Nanobody binding to a bacterial mRNA interferase

The nanobody covers a compact surface of its target, a bacterial mRNA interferase. A short helix presents proline, histidine, threonine and alanine, and beside it a strand and loops supply a largely hydrophobic patch of methionine and leucines.

Target sequence: MSIDPKRGEIWRIDLEPARGAEMKKTRPAVVISRDSIRHLPLRLVVPLTEMQPHFTAQSWKVLITPDANNGLTKLSAADASQVRGVDLSRFTSRIGKLPPATLDDIAAAIALIVDYKPNSILPSAQAR

Starting nanobody sequence: EVQLVESGGGLVQAGGSLRLSCVASGITIKNDIMAWYRQPPGNERDWVATIYDDKAAYADSVKGRFTVSRDNAKNTLYLQMNSLEPEDTATYYCWDYTRKIWGQGTLVTVSS

Structure prediction before any mutation:
């Protein structure tokens, strides 16, 4: 049996076992890794959780509104702080997909949480 | 034209109350995640409260004193502010989190 999750798809992922503050249970997650790595038995995923009002203060959470294409049933947030590599054996079922603009928002949230700085504008030159 | 317009700010003595309003035009806010932020003089904008559906959350500094609510028939978001303290002095902004739209702000000054 071969499973081939692609970037932008939402799958139910078994996250157990988990420790501490790691996200747990079987839950929806979005595949964010490039399709060019599909020969590996691994994907990078961002788990989803039910939206809570205080998440609006958290810049690493990305709102996902349920629609016919994404297969979600409740207002959700992609939690970029929980991005992880998972083996294909953790994937259980495909439930939908996200549009490119939402994938860009999730990628930007990951870049934020990992402190990626693609450009620097140097009116303040680096001096020792 | 899409706009969020705050009102109800002013000068109030410590221990007093104010109710802020944010009237939306050009959009309907009933299904949106709506929030209040405030910017104290010389400082960054701080989160105050968020509401959507029947759920609300508050910053620790305002819990028990402030209540966020909305009236969908009037397309209006409210912030009831009780037991005001001088530290609550700020410009208060309405924020539509869903659509990423800021209001213009209303100034609240709390005197001792």
């Amino acid at each position: 049996m071969s499973i081939d999750p692609k970037r932008g798809e939402i799958w139910r992922i078994d996250l157990e076992p988990a420790r501490g503050a790691e996200m747990k249970k079987t839950r929806p997650a979005v595949v964010i890794s490039r399709d060019s790595i599909r020969h590996l038995p691994l994907r990078l995923v961002v788990p989803l959780t039910e939206m809570q009002p205080h998440f609006t203060a958290q810049s690493w959470k990305v709102l996902i509104t349920p629609d016919a294409n994404n297969g979600l049933t409740k207002l959700s947030a992609a939690d970029a702080s929980q991005v992880r590599g998972v083996d294909l054996s953790r994937f259980t079922s495909r439930i939908g997909k996200l549009p490119p603009a939402t994938l860009d928002d999730i990628a930007a949230a990951i870049a934020l949480i990992v402190d990626y700085k693609p450009n620097s504008i140097l009116p303040s030159a680096q001096a020792r | 034209e899409v706009q969020l317009v705050e009102s109800g700010g002013g000068l109030v003595q410590a221990g007093g109350s104010l109710r802020l309003s944010c009237v939306a035009s050009g959009i309907t806010i009933k299904n949106d995640i709506m929030a209040w932020y405030r910017q104290p003089p010389g400082n960054e904008r701080d989160w105050v409260a968020t509401i959507y559906d029947d759920k609300a959350a508050y910053a620790d500094s305002v819990k028990g004193r402030f209540t966020v609510s909305r009236d969908n028939a009037k397309n209006t978001l409210y912030l009831q502010m009780n037991s005001l303290e001088p530290e609550d002095t700020a410009t208060y902004y309405c924020w539509d989190y869903t659509r990423k739209i800021w209001g213009q702000g209303t100034l609240v000054t709390v005197s001792s």

Nothing here is measured experimentally; structures and binding effects alike are computational predictions. Numbering is sequential along each chain and follows no antibody scheme.

At the start, the binder's framework W47 and CDR2 residues T50, K55 and A57 lie against the target helix. Y52, also in CDR2, covers the approach to that helix, I33 of CDR1 rests on the hydrophobic patch, and Y97 of CDR3 bridges helix and strand. Each candidate makes one replacement in the best design so far, the parent sequence.

1. With Y97F in place, predicted binding is weaker than for the parent sequence. The ring still lies against target T56 and L63, although binder Y52 loses its packing against target Q52. Only the hydroxyl has been removed, which suggests that a polar group is useful at this CDR3 position. Tyrosine stays.

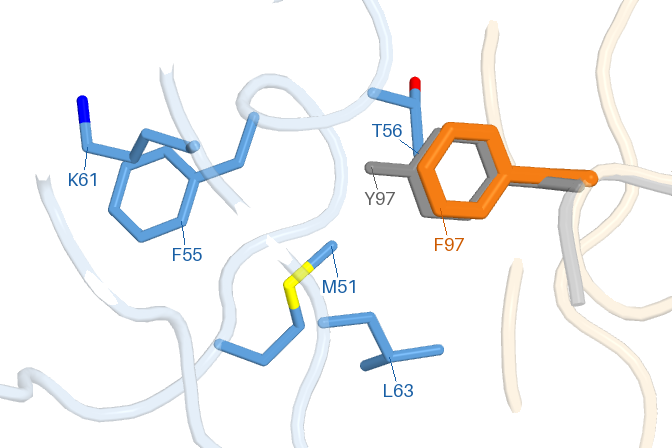
Y97F is shown with the old side chain in gray, the new one in orange, and target M51, F55, T56, K61 and L63 in blue. Each close-up shows one of several predicted models, with close polar atoms joined by dashes; only those that persist from model to model count as bonds in the text.

2. If you make Y52I, computed binding goes up. The tyrosine hydrogen-bonds to the backbone of target M51 and Q52 and touches both residues, along with P53 and L75. Isoleucine in this model keeps only the packing against Q52 and P53. The lost contacts do not explain the gain, though a compact aliphatic group may sit more easily against this loop. Y52I is carried forward.

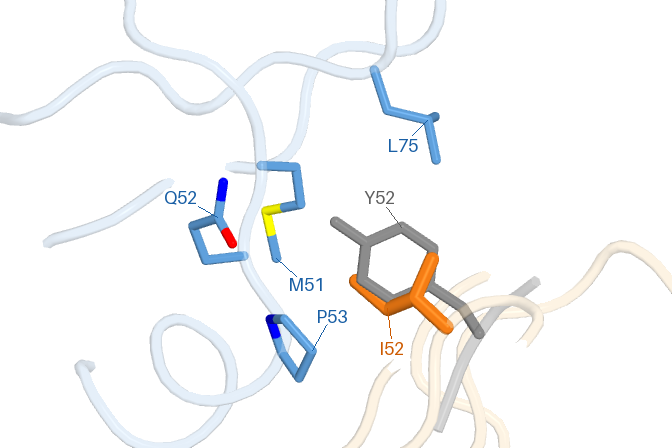
Y52I is shown beside target M51, Q52, P53 and L75.

3. Assuming the binder acquires Y97H, the complex is expected to be more stable. Histidine stays on target T56 and L63 and gives up a contact that tyrosine makes with target M51 in the parent sequence. A smaller, polar ring plausibly suits a site shared by a threonine and a leucine. Y97H joins Y52I in the parent sequence.

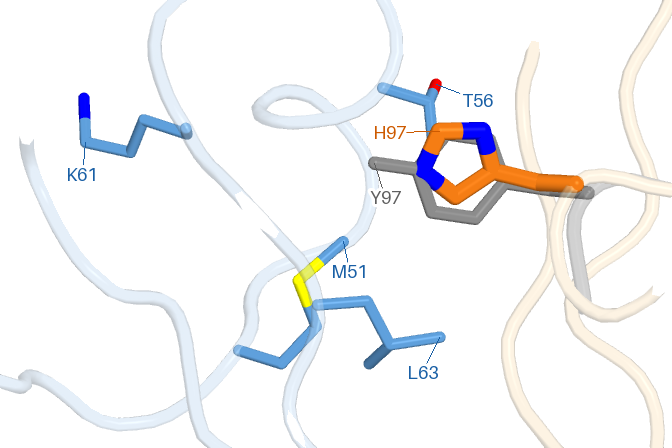
Y97H is shown with target M51, T56, K61 and L63.

4. Carrying T50N, the binder is predicted to be severely impaired. In CDR2, T50 nestles against target P53 and T56, hydrogen-bonding to the P53 backbone and to T56. The candidate cannot be placed reliably on the target, so its contacts are unknown, but the longer amide probably cannot reproduce the hydroxyl's geometry. Threonine is retained.

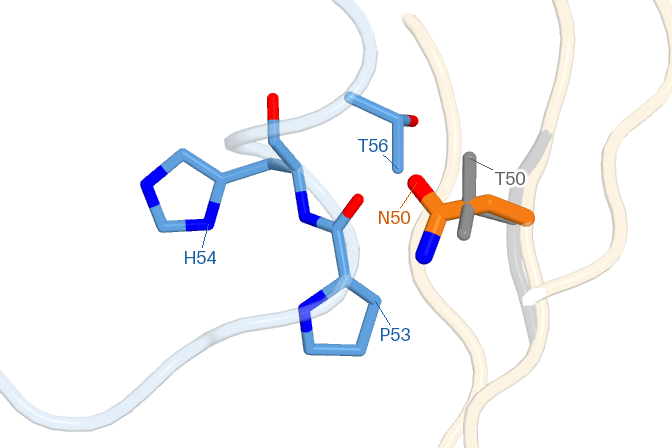
T50N is laid onto the earlier design's pose, beside target P53, H54 and T56.

5. The next replacement is T98I, and the modelled binder is about as tight as the parent sequence. Threonine at this CDR3 position only grazes target L63. Isoleucine packs against it, and binder I33 picks up target L75. The extra hydrophobic contact brings no evident benefit, and T98 is kept.

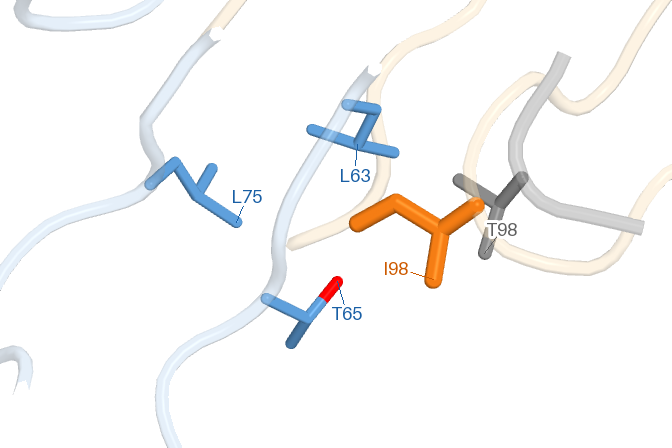
T98I is shown with target L63, T65 and L75.

6. Binding is computed for I52H, which hurts it. Where isoleucine rests on target Q52 and P53, histidine merely brushes target L75, and a new contact between binder I33 and that leucine does not compensate. The likely cost is the lost packing at the start of the helix. The parent sequence stands.

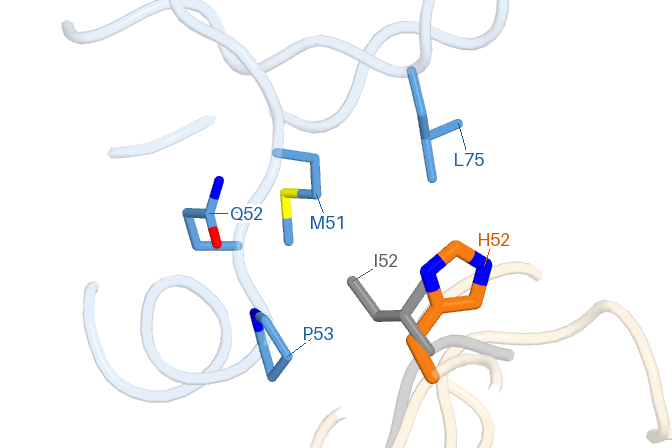
I52H is shown near target M51, Q52, P53 and L75.

7. With I52P in place, predicted binding is far weaker. No dependable bound arrangement emerges to compare with isoleucine's hold on target Q52 and P53. Proline restricts the backbone and removes its amide hydrogen, so it may distort CDR2. The candidate is dropped.

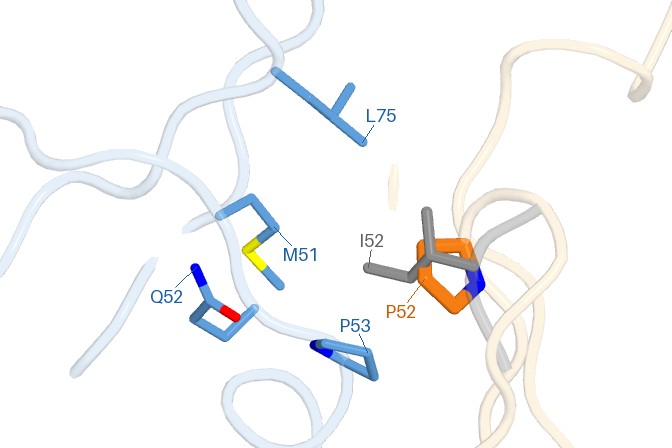
I52P is shown with target M51, Q52, P53 and L75.

8. If you make I52G, modelled binding falls steeply. Glycine loses target Q52 and is left only skimming target P53. With no side chain, it presumably leaves this surface uncovered and makes CDR2 more flexible. Isoleucine remains.

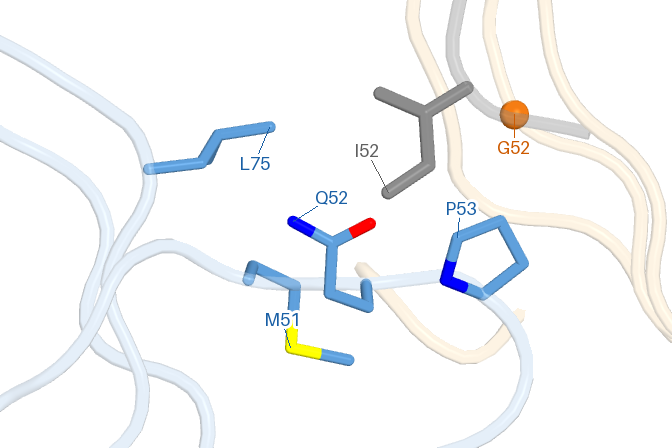
I52G is shown beside target M51, Q52, P53 and L75.

9. Should the binder acquire I52V, the complex is expected to be much less stable. Valine keeps target P53 but no longer reaches Q52. The penalty is large for one carbon, suggesting that reach matters here as well as branching and hydrophobicity. The parent sequence is unchanged.

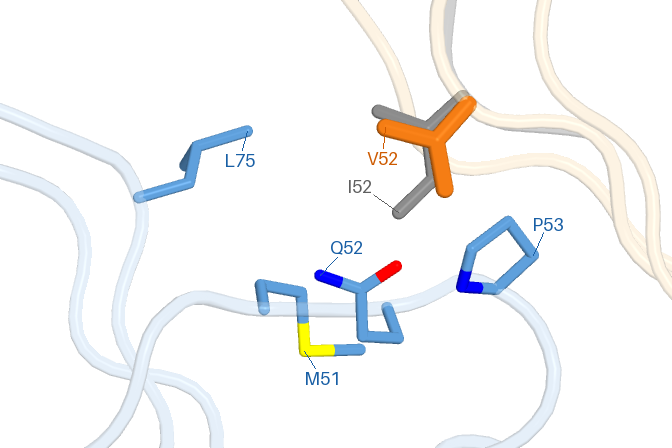
I52V is shown alongside target M51, Q52, P53 and L75.

10. Carrying I33V, the binder is improved in predicted binding. Isoleucine at this CDR1 position touches target M51 and L63, whereas valine touches only L63. The contacts alone do not account for the gain, but a shorter side chain may let its neighbours settle more closely onto the target. I33V enters the parent sequence.

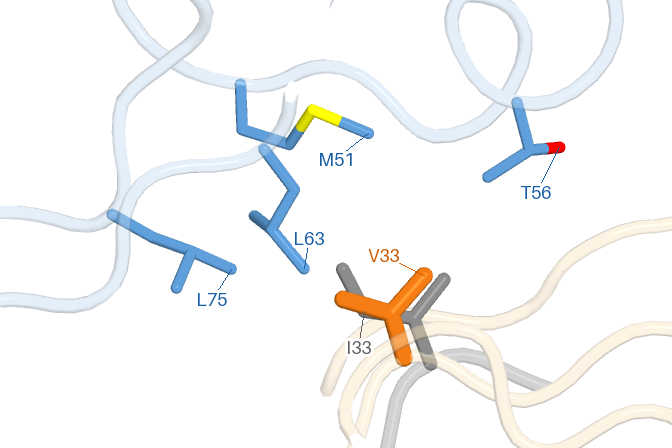
I33V is shown with target M51, T56, L63 and L75.

11. The replacement now is V33L, and the result is a much looser binder in the model. Leucine trades target L63 for M51 and T56. Meanwhile, binder framework residue Y37 loses its hydrogen bond to the target T56 backbone, and binder W47 comes off target H54. Extra length at position 33 seems to disturb the framework's seat on the helix, and valine stays.

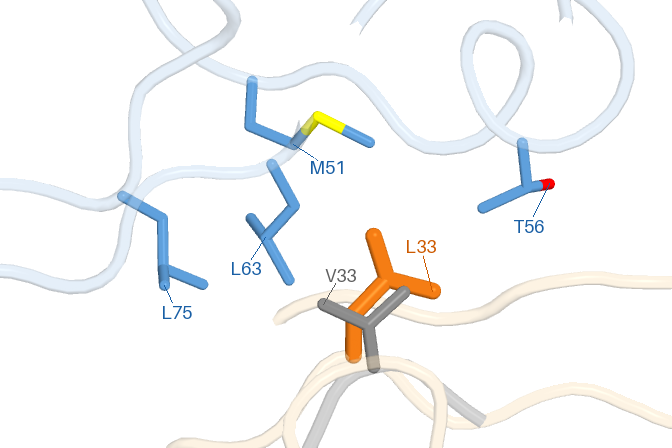
V33L is shown near target M51, T56, L63 and L75.

12. Binding is computed for V33M, which weakens it. Methionine keeps target L63 and adds M51 and T56, while binder W47 gains packing against target T56 and binder T98 against target T65. However, the hydrogen bonds from binder Y37 and W47 to target T56 disappear, as does the contact of W47 with target H54. As with leucine, the added packing appears to displace more valuable framework interactions. The replacement is not kept.

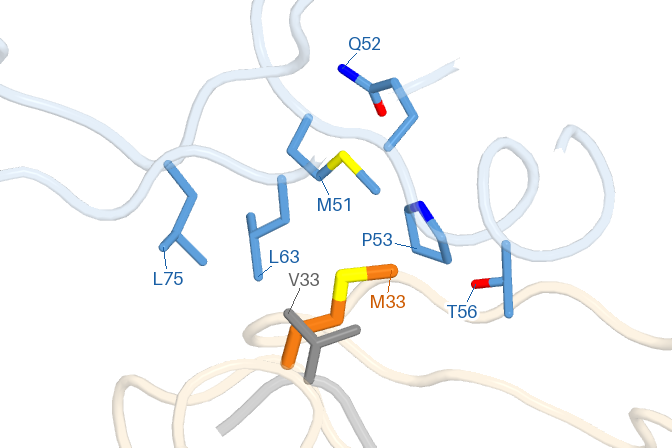
V33M is shown with target M51, Q52, P53, T56, L63 and L75.

13. With A57W in the binder, predicted binding is far weaker than for the parent sequence. This CDR2 alanine sits directly against target P53 and H54. The tryptophan candidate has no trustworthy placement, and the simplest reading is that an indole cannot fit where a methyl group meets the helix. Alanine is retained.

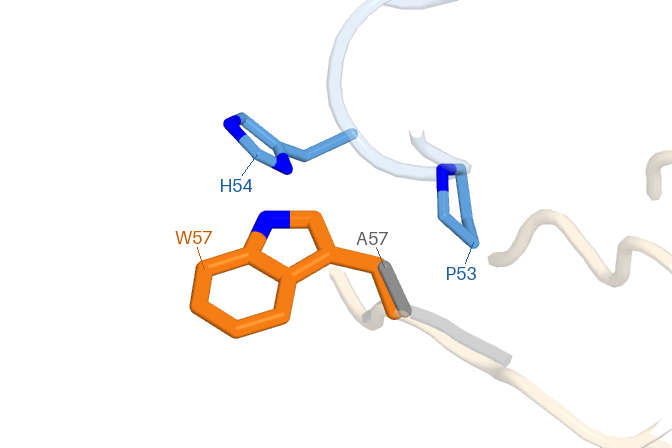
Binder replacement A57W is shown beside target P53 and H54.

14. If you make T50S, computed binding stays about where it is. Serine preserves the packing against target P53 and T56 and the hydrogen bond to T56, and it also bonds to the P53 backbone, as threonine does in an earlier model. Set beside the asparagine result, this suggests that a hydroxyl close to the backbone matters and the methyl group is dispensable. The parent sequence keeps T50.

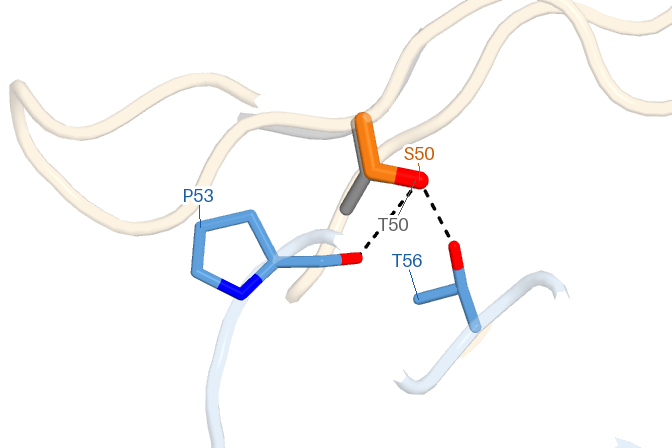
T50S is shown with target P53 and T56.

15. Assuming the binder acquires H97F, the complex is predicted to be much less stable. Both rings lie on target T56 and L63, so the packing partners do not explain the difference. Phenylalanine fares worse here than both tyrosine and histidine, which again points to a preference for polarity in the ring. Histidine stays.

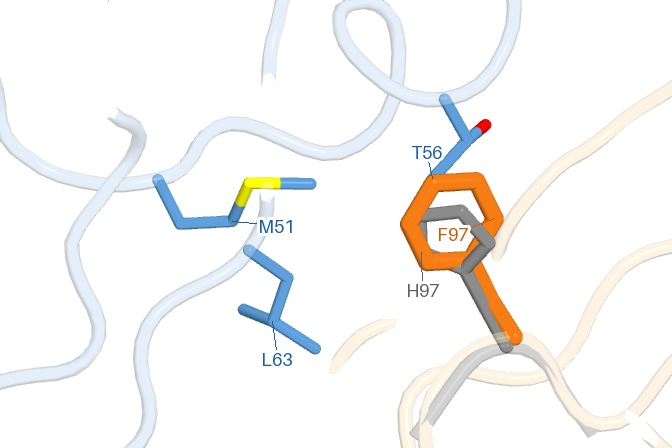
H97F is shown near target M51, T56 and L63.

16. Carrying V33Q, the binder is greatly impaired in modelled binding. Valine rests on target L63, but the glutamine candidate cannot be positioned with confidence. Glutamine probably combines the excess length of leucine and methionine with the cost of burying an amide against a hydrophobic patch. Valine is kept.

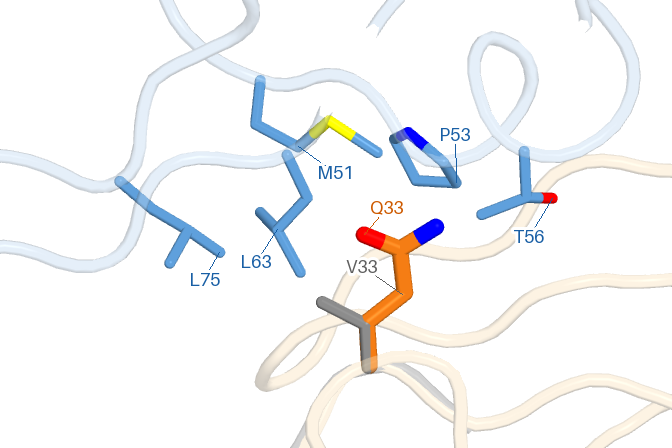
V33Q is laid onto the earlier design's pose, with target M51, P53, T56, L63 and L75.

The best design overall is candidate 10, which carries I33V, Y52I and Y97H. It is predicted to bind far better than the starting nanobody, and its interface is modelled with confidence.

Final nanobody sequence: EVQLVESGGGLVQAGGSLRLSCVASGITIKNDVMAWYRQPPGNERDWVATIIDDKAAYADSVKGRFTVSRDNAKNTLYLQMNSLEPEDTATYYCWDHTRKIWGQGTLVTVSS

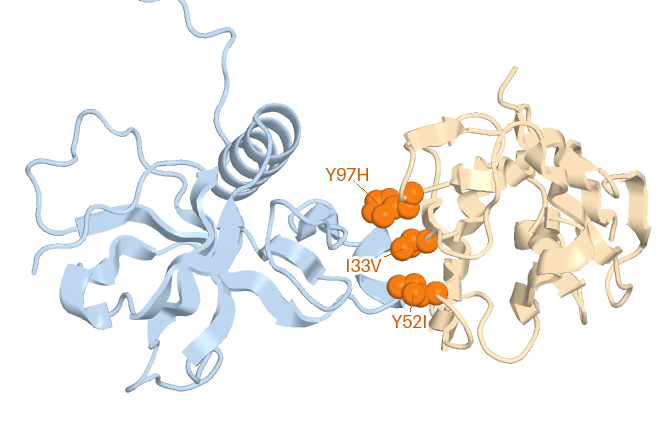
The whole final complex is shown with the target in pale blue, the binder in pale orange, and the side chains that differ from the start as orange spheres.

The predictions favor a binder that fits closely around the target helix, especially P53 and T56. In the binder's framework, Y37 and W47 hydrogen-bond to target T56, and W47 also covers target H54 and A57. Binder position 50 does best with a small hydroxyl side chain, threonine or serine, and binder position 57 suits alanine. At binder position 52 the preference is for isoleucine, which spans target M51, Q52, P53 and L75 in the final model. Target L63 is best met by a short, branched valine at binder position 33 and a polar ring, preferably histidine, at 97.

In the binder, the predictions argue against longer side chains at 33, asparagine at 50, tryptophan at 57 and phenylalanine at 97, and against shortening isoleucine 52 or exchanging it for a ring. More hydrophobic contact does not by itself improve predicted binding, and it is best avoided where it costs the framework its hydrogen bonds to target T56.